Designing a minibinder for lumazine synthase

This site on 6,7-dimethyl-8-ribityllumazine synthase, from an FCB group bacterium, poses a problem of mixed chemistry. A helix, a strand and a loop present oily side chains among charged and amide groups, so a binder must cover nonpolar surface without leaving buried polar groups unpaired.

Target sequence: MATVNSNISPKNSQILPNGKDFTIQIVVSQWNKIITNSLLIAAKQTLIKAGVKNENIIVWDVPGSFELIYGSKKAQKNNPNAVIAIGSIIKGETKHFEYVCQAVAHGIKDLNINSDVPVIFCVLTDSNIEQAKARSGGKYGNKGNEAAFAALKMAELSKNAKN

Starting binder, 92 residues: GKPLTPKELIAKLGEQALEWFEEEKPGQEIEDPFVFAINPTPNGANAYVYFRYKGSEEERVVEFSVDKDHRLYDAKEFTLDEFLEEMDRRSQ

Predicted structure:
Amino acid sequence: MATVNSNISPKNSQILPNGKDFTIQIVVSQWNKIITNSLLIAAKQTLIKAGVKNENIIVWDVPGSFELIYGSKKAQKNNPNAVIAIGSIIKGETKHFEYVCQAVAHGIKDLNINSDVPVIFCVLTDSNIEQAKARSGGKYGNKGNEAAFAALKMAELSKNAKN
Amino acid sequence: GKPLTPKELIAKLGEQALEWFEEEKPGQEIEDPFVFAINPTPNGANAYVYFRYKGSEEERVVEFSVDKDHRLYDAKEFTLDEFLEEMDRRSQ
């Protein structure tokens, strides 16, 4: 779980990778739009700050977090420098909470194993909506910024590791 | 004529949003606005633009109404918090 007492969101004082020539695809679940819109906005802010042109950030909507797997696979086929999968799964909103969380995590893991295009996991799993809000623009920062930073780093890694 | 690609649509709506800010908010400096979402509607689409006024930490969103020719014809401004609450209300 990692980011326990500090938000790892990159600040202006941290060196963002240069994203000027990057293309990024973002796959966004339409379930829990309050959360996913906030995550999306924060992710795009970080990408644009790093120099990624907004028109080089293509966003695809999917109905729910399970569909992030298929959407991310299709996004990988467009050969972007990275894909960000954005979702929110709230325990009280599905009776299959643990199953959906595990399926999405394993699905995204498999996509990263089977492709040269990295997929960044930006799927919040929370007990309730207020906990999710706290991690998507609330007092604990915004996981969308962290996901964008990770996407830039992975895009850079992939580019540099082509040798 | 021809359908716009997603890249072309984002760029076109972004340019129109910038023109709208210049026309409707003269003398106000807007920090790097960007389109973050485009949602279909029966009459075209809604385009959502994040922005801040220079010197303010308050995050804001404009919801633009877009016709089938990709022209902006109406605008509704929110603080980000108001926007998120309104989108939640609409999804109920």

All structures and binding effects here are computed, not measured. Each mutant is compared with the parent sequence, meaning the best design so far.

1. Problem: Binder Ile10, in the first helix, rests against target Asn54 and Glu55, while Phe83, in the second, only grazes target Asn37. Would Ile10Val + Phe83Trp strengthen the grip? Solution: Yes, predicted binding strengthens, and both replacements join the parent sequence. Val10 keeps the same partners, and Trp83 and its neighbour Leu84 now lie against target Asn37. The larger ring may fill space better, though neither replacement is tested alone.

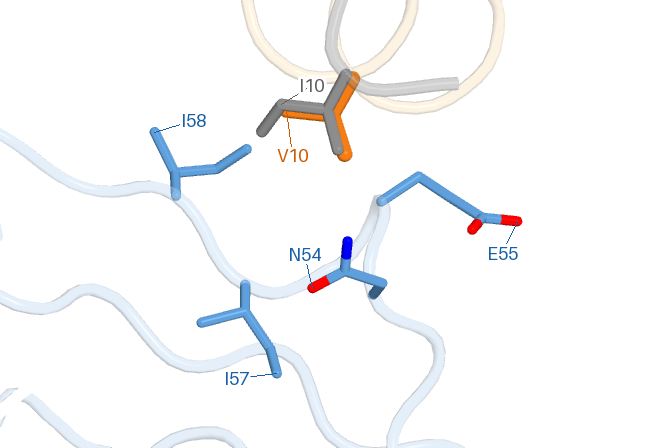
Ile10Val, with the old side chain gray, the new one orange, and target Asn54, Glu55, Ile57 and Ile58 blue. Dashes in these pictures mark polar contacts in a single prediction; the description keeps to bonds found in a majority of the models.

2. Problem: In the binder's first helix, Pro6 touches target Ile58, and Val10 meets target Asn54 and Glu55. What outcome is expected for Pro6Trp + Val10Asn? Solution: Predicted binding is greatly impaired. No reliable bound arrangement emerges. A bulky indole might crowd the target strand, or a polar amide might replace valine's packing poorly.

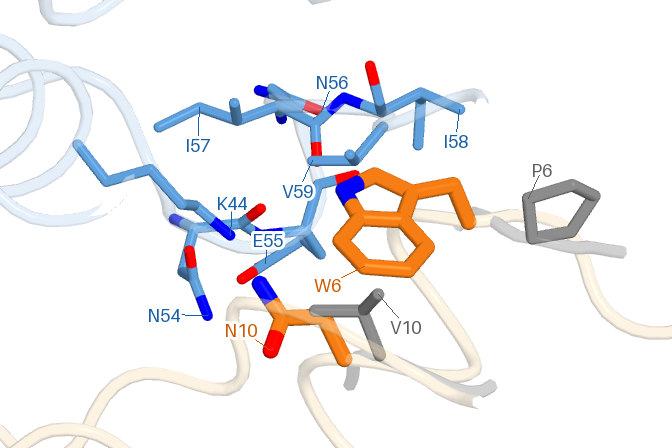
Pro6Trp + Val10Asn, overlaid on the parent pose, near target Asn54, Glu55 and Ile58.

3. Problem: Tyr50, on the binder's second strand, contacts target Ile41 and Gln45 and hydrogen-bonds to the latter, which binder loop residue Glu59 just brushes. Is Tyr50Asn + Glu59Val tolerated without loss of affinity? Solution: No, much of the computed affinity is lost, and the binder's placement becomes uncertain. Asparagine probably lacks tyrosine's reach and broad surface, although Val59 may share the blame.

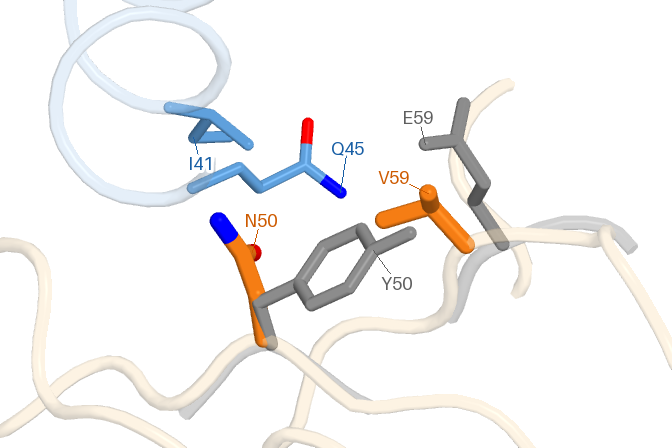
Tyr50Asn + Glu59Val, overlaid on the parent pose, near target Ile41 and Gln45.

4. Problem: Binder Lys7, in the first helix, lies along target Glu55 and hydrogen-bonds to Asn56. Binder Phe34, on the first strand, covers target Lys44, Gln45 and Ile48. Does Lys7Ala + Phe34Arg weaken or strengthen the grip? Solution: It sharply weakens the modelled grip, leaving no dependable complex. Alanine cannot make lysine's hydrogen bond, and arginine would bring positive charge near target Lys44. Either could account for the loss.

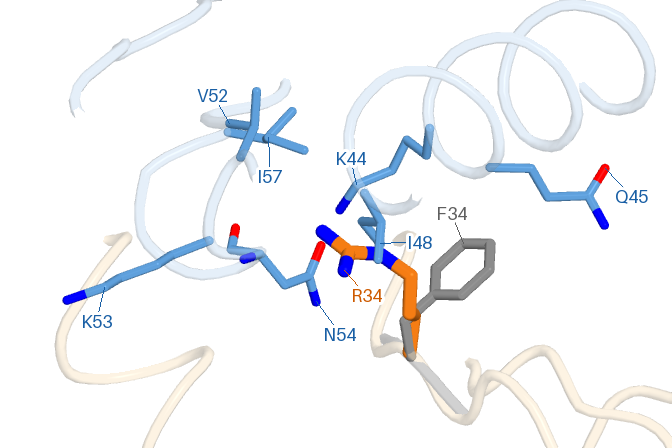
Phe34Arg, overlaid on the parent pose, near target Lys44, Gln45 and Ile48.

5. Problem: Leu84, in the binder's second helix, nestles against target Ile34 and Asn37. In which direction does Leu84Met shift affinity? Solution: Steeply downward, by prediction, with no trustworthy docking. Both side chains are hydrophobic, so leucine's branched shape may fit better than methionine's longer, more flexible chain.

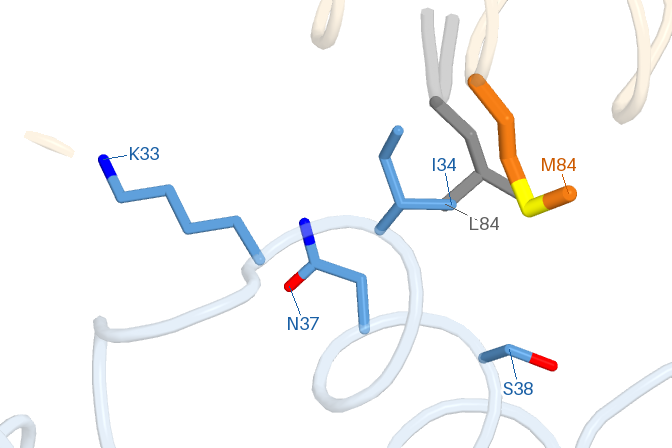
Leu84Met beside target Lys33, Ile34, Asn37 and Ser38.

6. Problem: Binder Pro6 leans on target Ile58. How would Pro6Gly change the interaction? Solution: It is expected to weaken it greatly, and the bound position is unresolved. Glycine removes the ring that meets the isoleucine and may also loosen the start of the helix.

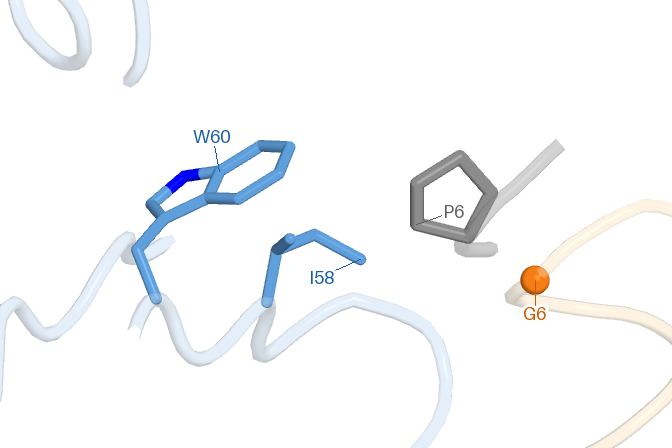
Pro6Gly beside target Ile58 and Trp60.

7. Problem: Binder Val10 touches target Asn54 and Glu55, while Ser91, near the end of the second helix, meets target Lys33. Would Val10Thr + Ser91Tyr strengthen the grip? Solution: No, predicted binding is far weaker, without a convincing bound structure. Threonine resembles valine in shape but adds a hydroxyl that may be costly to bury, and tyrosine may be too bulky. Their effects cannot be separated.

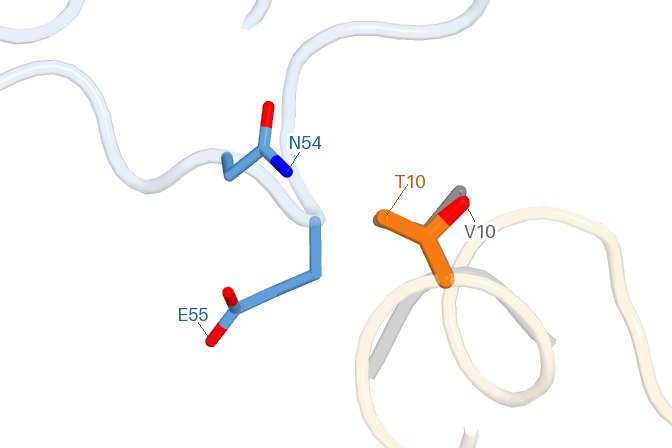
Val10Thr beside target Asn54 and Glu55.

8. Problem: Glu24, in the binder's first helix, makes no lasting contact with the target. What outcome is expected for Glu24Lys? Solution: Computed binding is comparable, and the parent sequence stays. Lys24 also has no consistent target partner, which probably explains why reversing the charge matters so little.

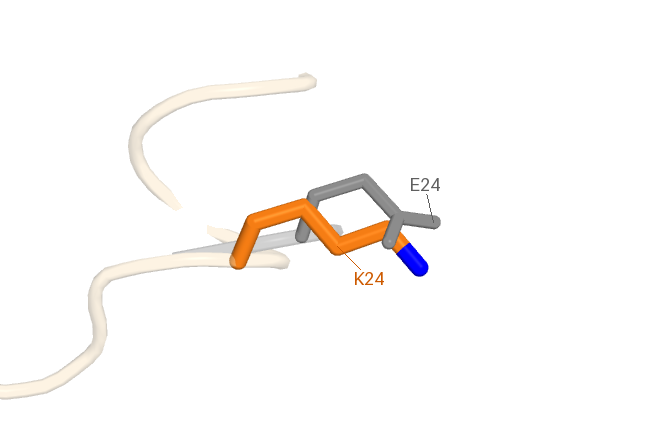
Glu24Lys, with no target residue near enough to draw.

9. Problem: Binder Lys7 contacts target Glu55 and hydrogen-bonds to Asn56. Is Lys7Leu tolerated without loss of affinity? Solution: No, predicted affinity falls heavily, and the binder cannot be placed reliably. Leucine offers hydrocarbon surface but neither charge nor a side-chain hydrogen-bond donor, suggesting that this target loop needs at least one of those.

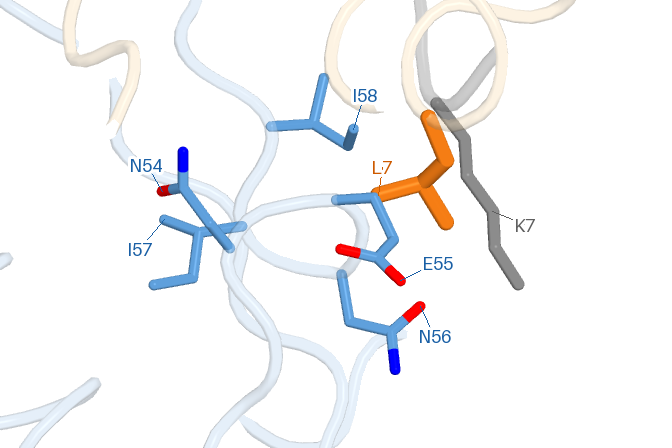
Lys7Leu, overlaid on the parent pose, near target Glu55 and Asn56.

10. Problem: Ala37, on the binder's first strand, has no persistent target contact. Does Ala37Asn weaken or strengthen the grip? Solution: It greatly strengthens the modelled grip and enters the parent sequence. Binder Asn37 fits against target Leu40 and Val59 and hydrogen-bonds to Asp61. Binder Asn39 gains a hydrogen bond to that aspartate too. The amide apparently spans a gap that alanine leaves open, giving the carboxylate a suitable donor.

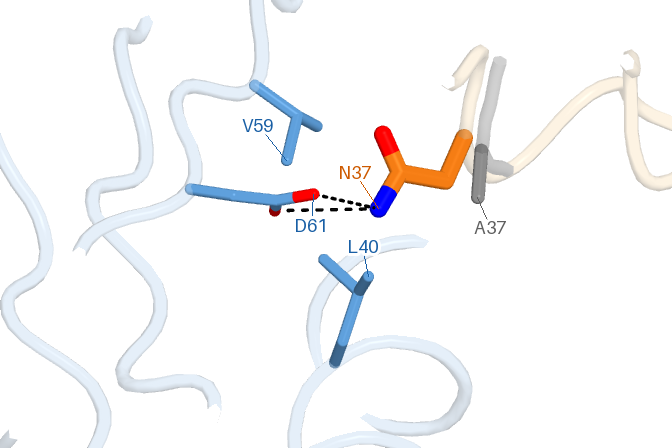
Ala37Asn beside target Leu40, Val59 and Asp61.

11. Problem: Binder Lys7 still engages target Glu55 and Asn56. Which way does Lys7Arg shift affinity? Solution: Neither way, as predicted affinity is about the same, and lysine stays. Arginine preserves the Glu55 contact and the hydrogen bond to Asn56, consistent with a need for a long, positively charged donor.

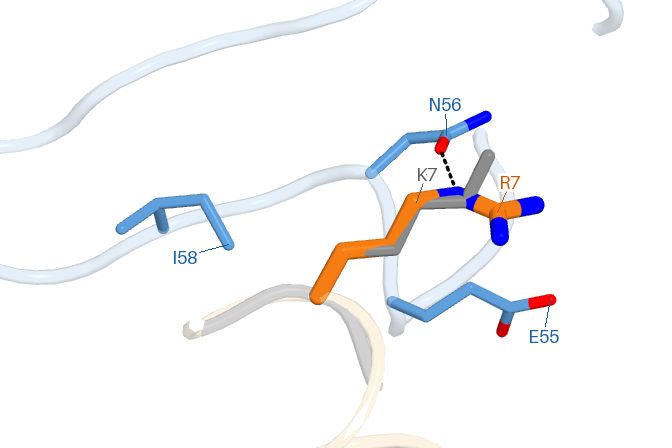
Lys7Arg beside target Glu55, Asn56 and Ile58.

12. Problem: Asp88, in the binder's second helix, sits against target Ile34. How would Asp88Val change the interaction? Solution: It is predicted to weaken it. Val88 still touches Ile34, but binder Ser91 loses target Lys33. Branched valine may disturb the helix end, or the lost negative charge may have helped attract that lysine.

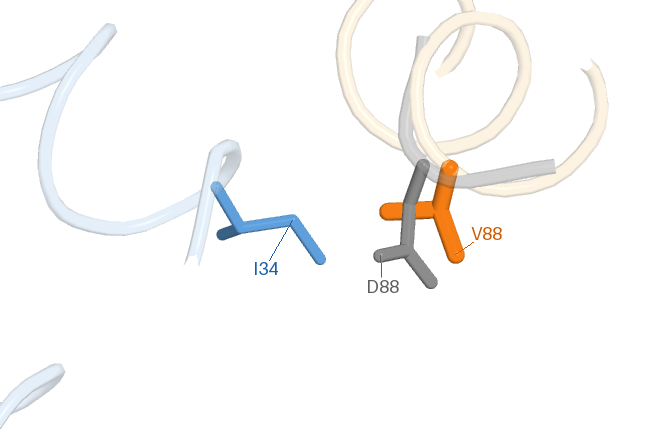
Asp88Val beside target Ile34.

13. Problem: Phe36, on the binder's first strand, presses against target Ile41. Would Phe36Trp strengthen the grip? Solution: No, computed binding is much weaker, and no credible binding geometry remains. Since both residues are aromatic, the likely difficulty is fitting the larger ring against the target helix.

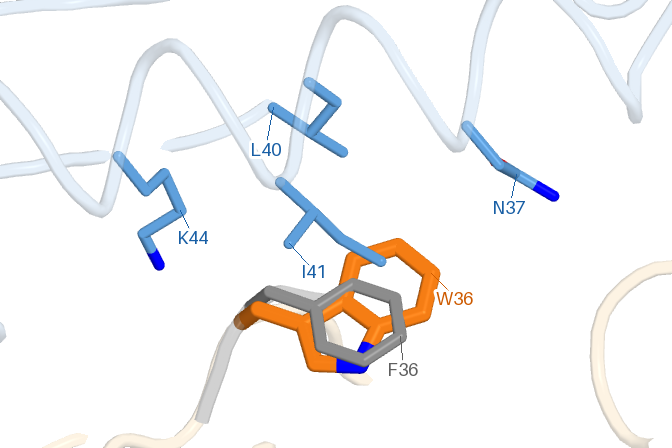
Phe36Trp beside target Asn37, Leu40, Ile41 and Lys44.

14. Problem: On the binder's first strand, Val35 makes backbone hydrogen bonds with target Lys44 and Asn54, and Asn39 hydrogen-bonds to target Asp61. What outcome is expected for Val35Leu + Asn39Leu? Solution: Predicted binding is comparable, and neither replacement is kept. Leu35 retains the backbone bonds, while Leu39 touches Asp61 without bonding. Binder Asn37 no longer rests on target Val59, nor binder Tyr50 on target Gln45. The contacts do not explain why these losses cost so little.

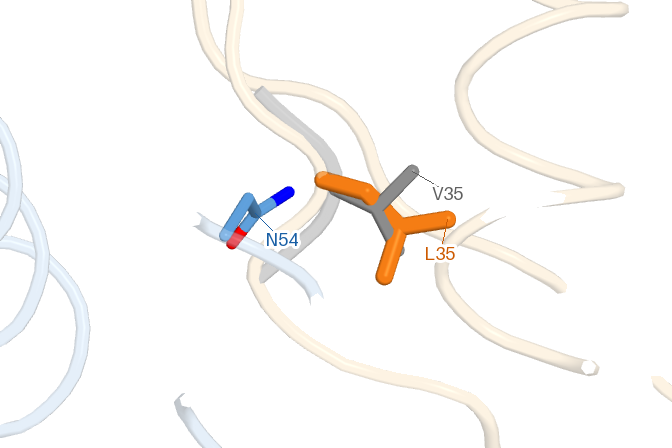
Val35Leu beside target Asn54.

15. Problem: Binder Lys7 meets target Glu55 and Asn56, and the backbone of binder Val35 bonds to target Lys44 and Asn54. Is Lys7Arg + Val35Phe tolerated without loss of affinity? Solution: No, modelled affinity drops sharply. Arg7 keeps its partners, but Phe35 loses the Asn54 bond. Binder Asn37 also parts from target Val59, and binder Asn39 loses its bond to target Asp61. Because Lys7Arg alone is roughly neutral, phenylalanine is the likely cause, perhaps by displacing the strand.

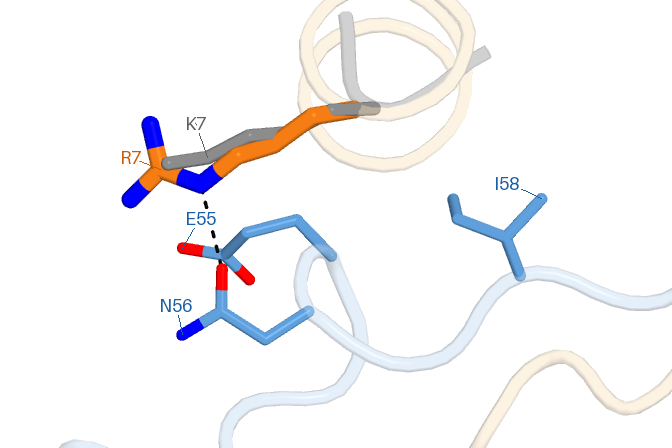
Lys7Arg beside target Glu55, Asn56 and Ile58.

The best design carries Ile10Val + Ala37Asn + Phe83Trp. Its interface is modelled with confidence, and its predicted binding is far better than that of the starting binder.

Final sequence: GKPLTPKELVAKLGEQALEWFEEEKPGQEIEDPFVFNINPTPNGANAYVYFRYKGSEEERVVEFSVDKDHRLYDAKEFTLDEWLEEMDRRSQ

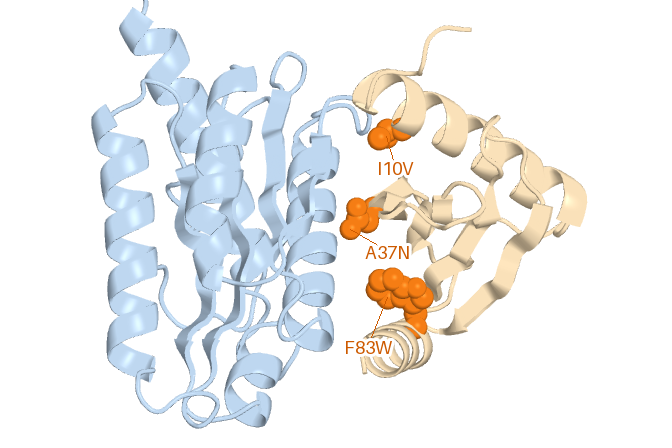
The final complex, with the target pale blue, the binder pale orange, and the side chains changed by Ile10Val + Ala37Asn + Phe83Trp as orange spheres.

The predictions favor a binder that covers the target helix around Ile41, Gln45 and Ile48 with aromatic rings, supplied by Phe34, Phe36 and Tyr50. Binder position 35 suits valine or leucine, which preserve its backbone bonds. The clearest single gain is asparagine at binder position 37, reaching target Asp61, whereas the bond from Asn39 appears less essential.

In the binder's first helix, the predictions favor Pro6 against target Ile58, lysine or arginine at 7 for target Glu55 and Asn56, and probably a nonpolar residue at 10. In the second, they favor Leu84 and Asp88 against target Ile34, with Trp83 and Ser91 as plausible support. They argue against extra aromatic bulk at 35 or 36, glycine at 6, methionine at 84, and trading the charged residues at 7 or 88 for hydrophobic ones.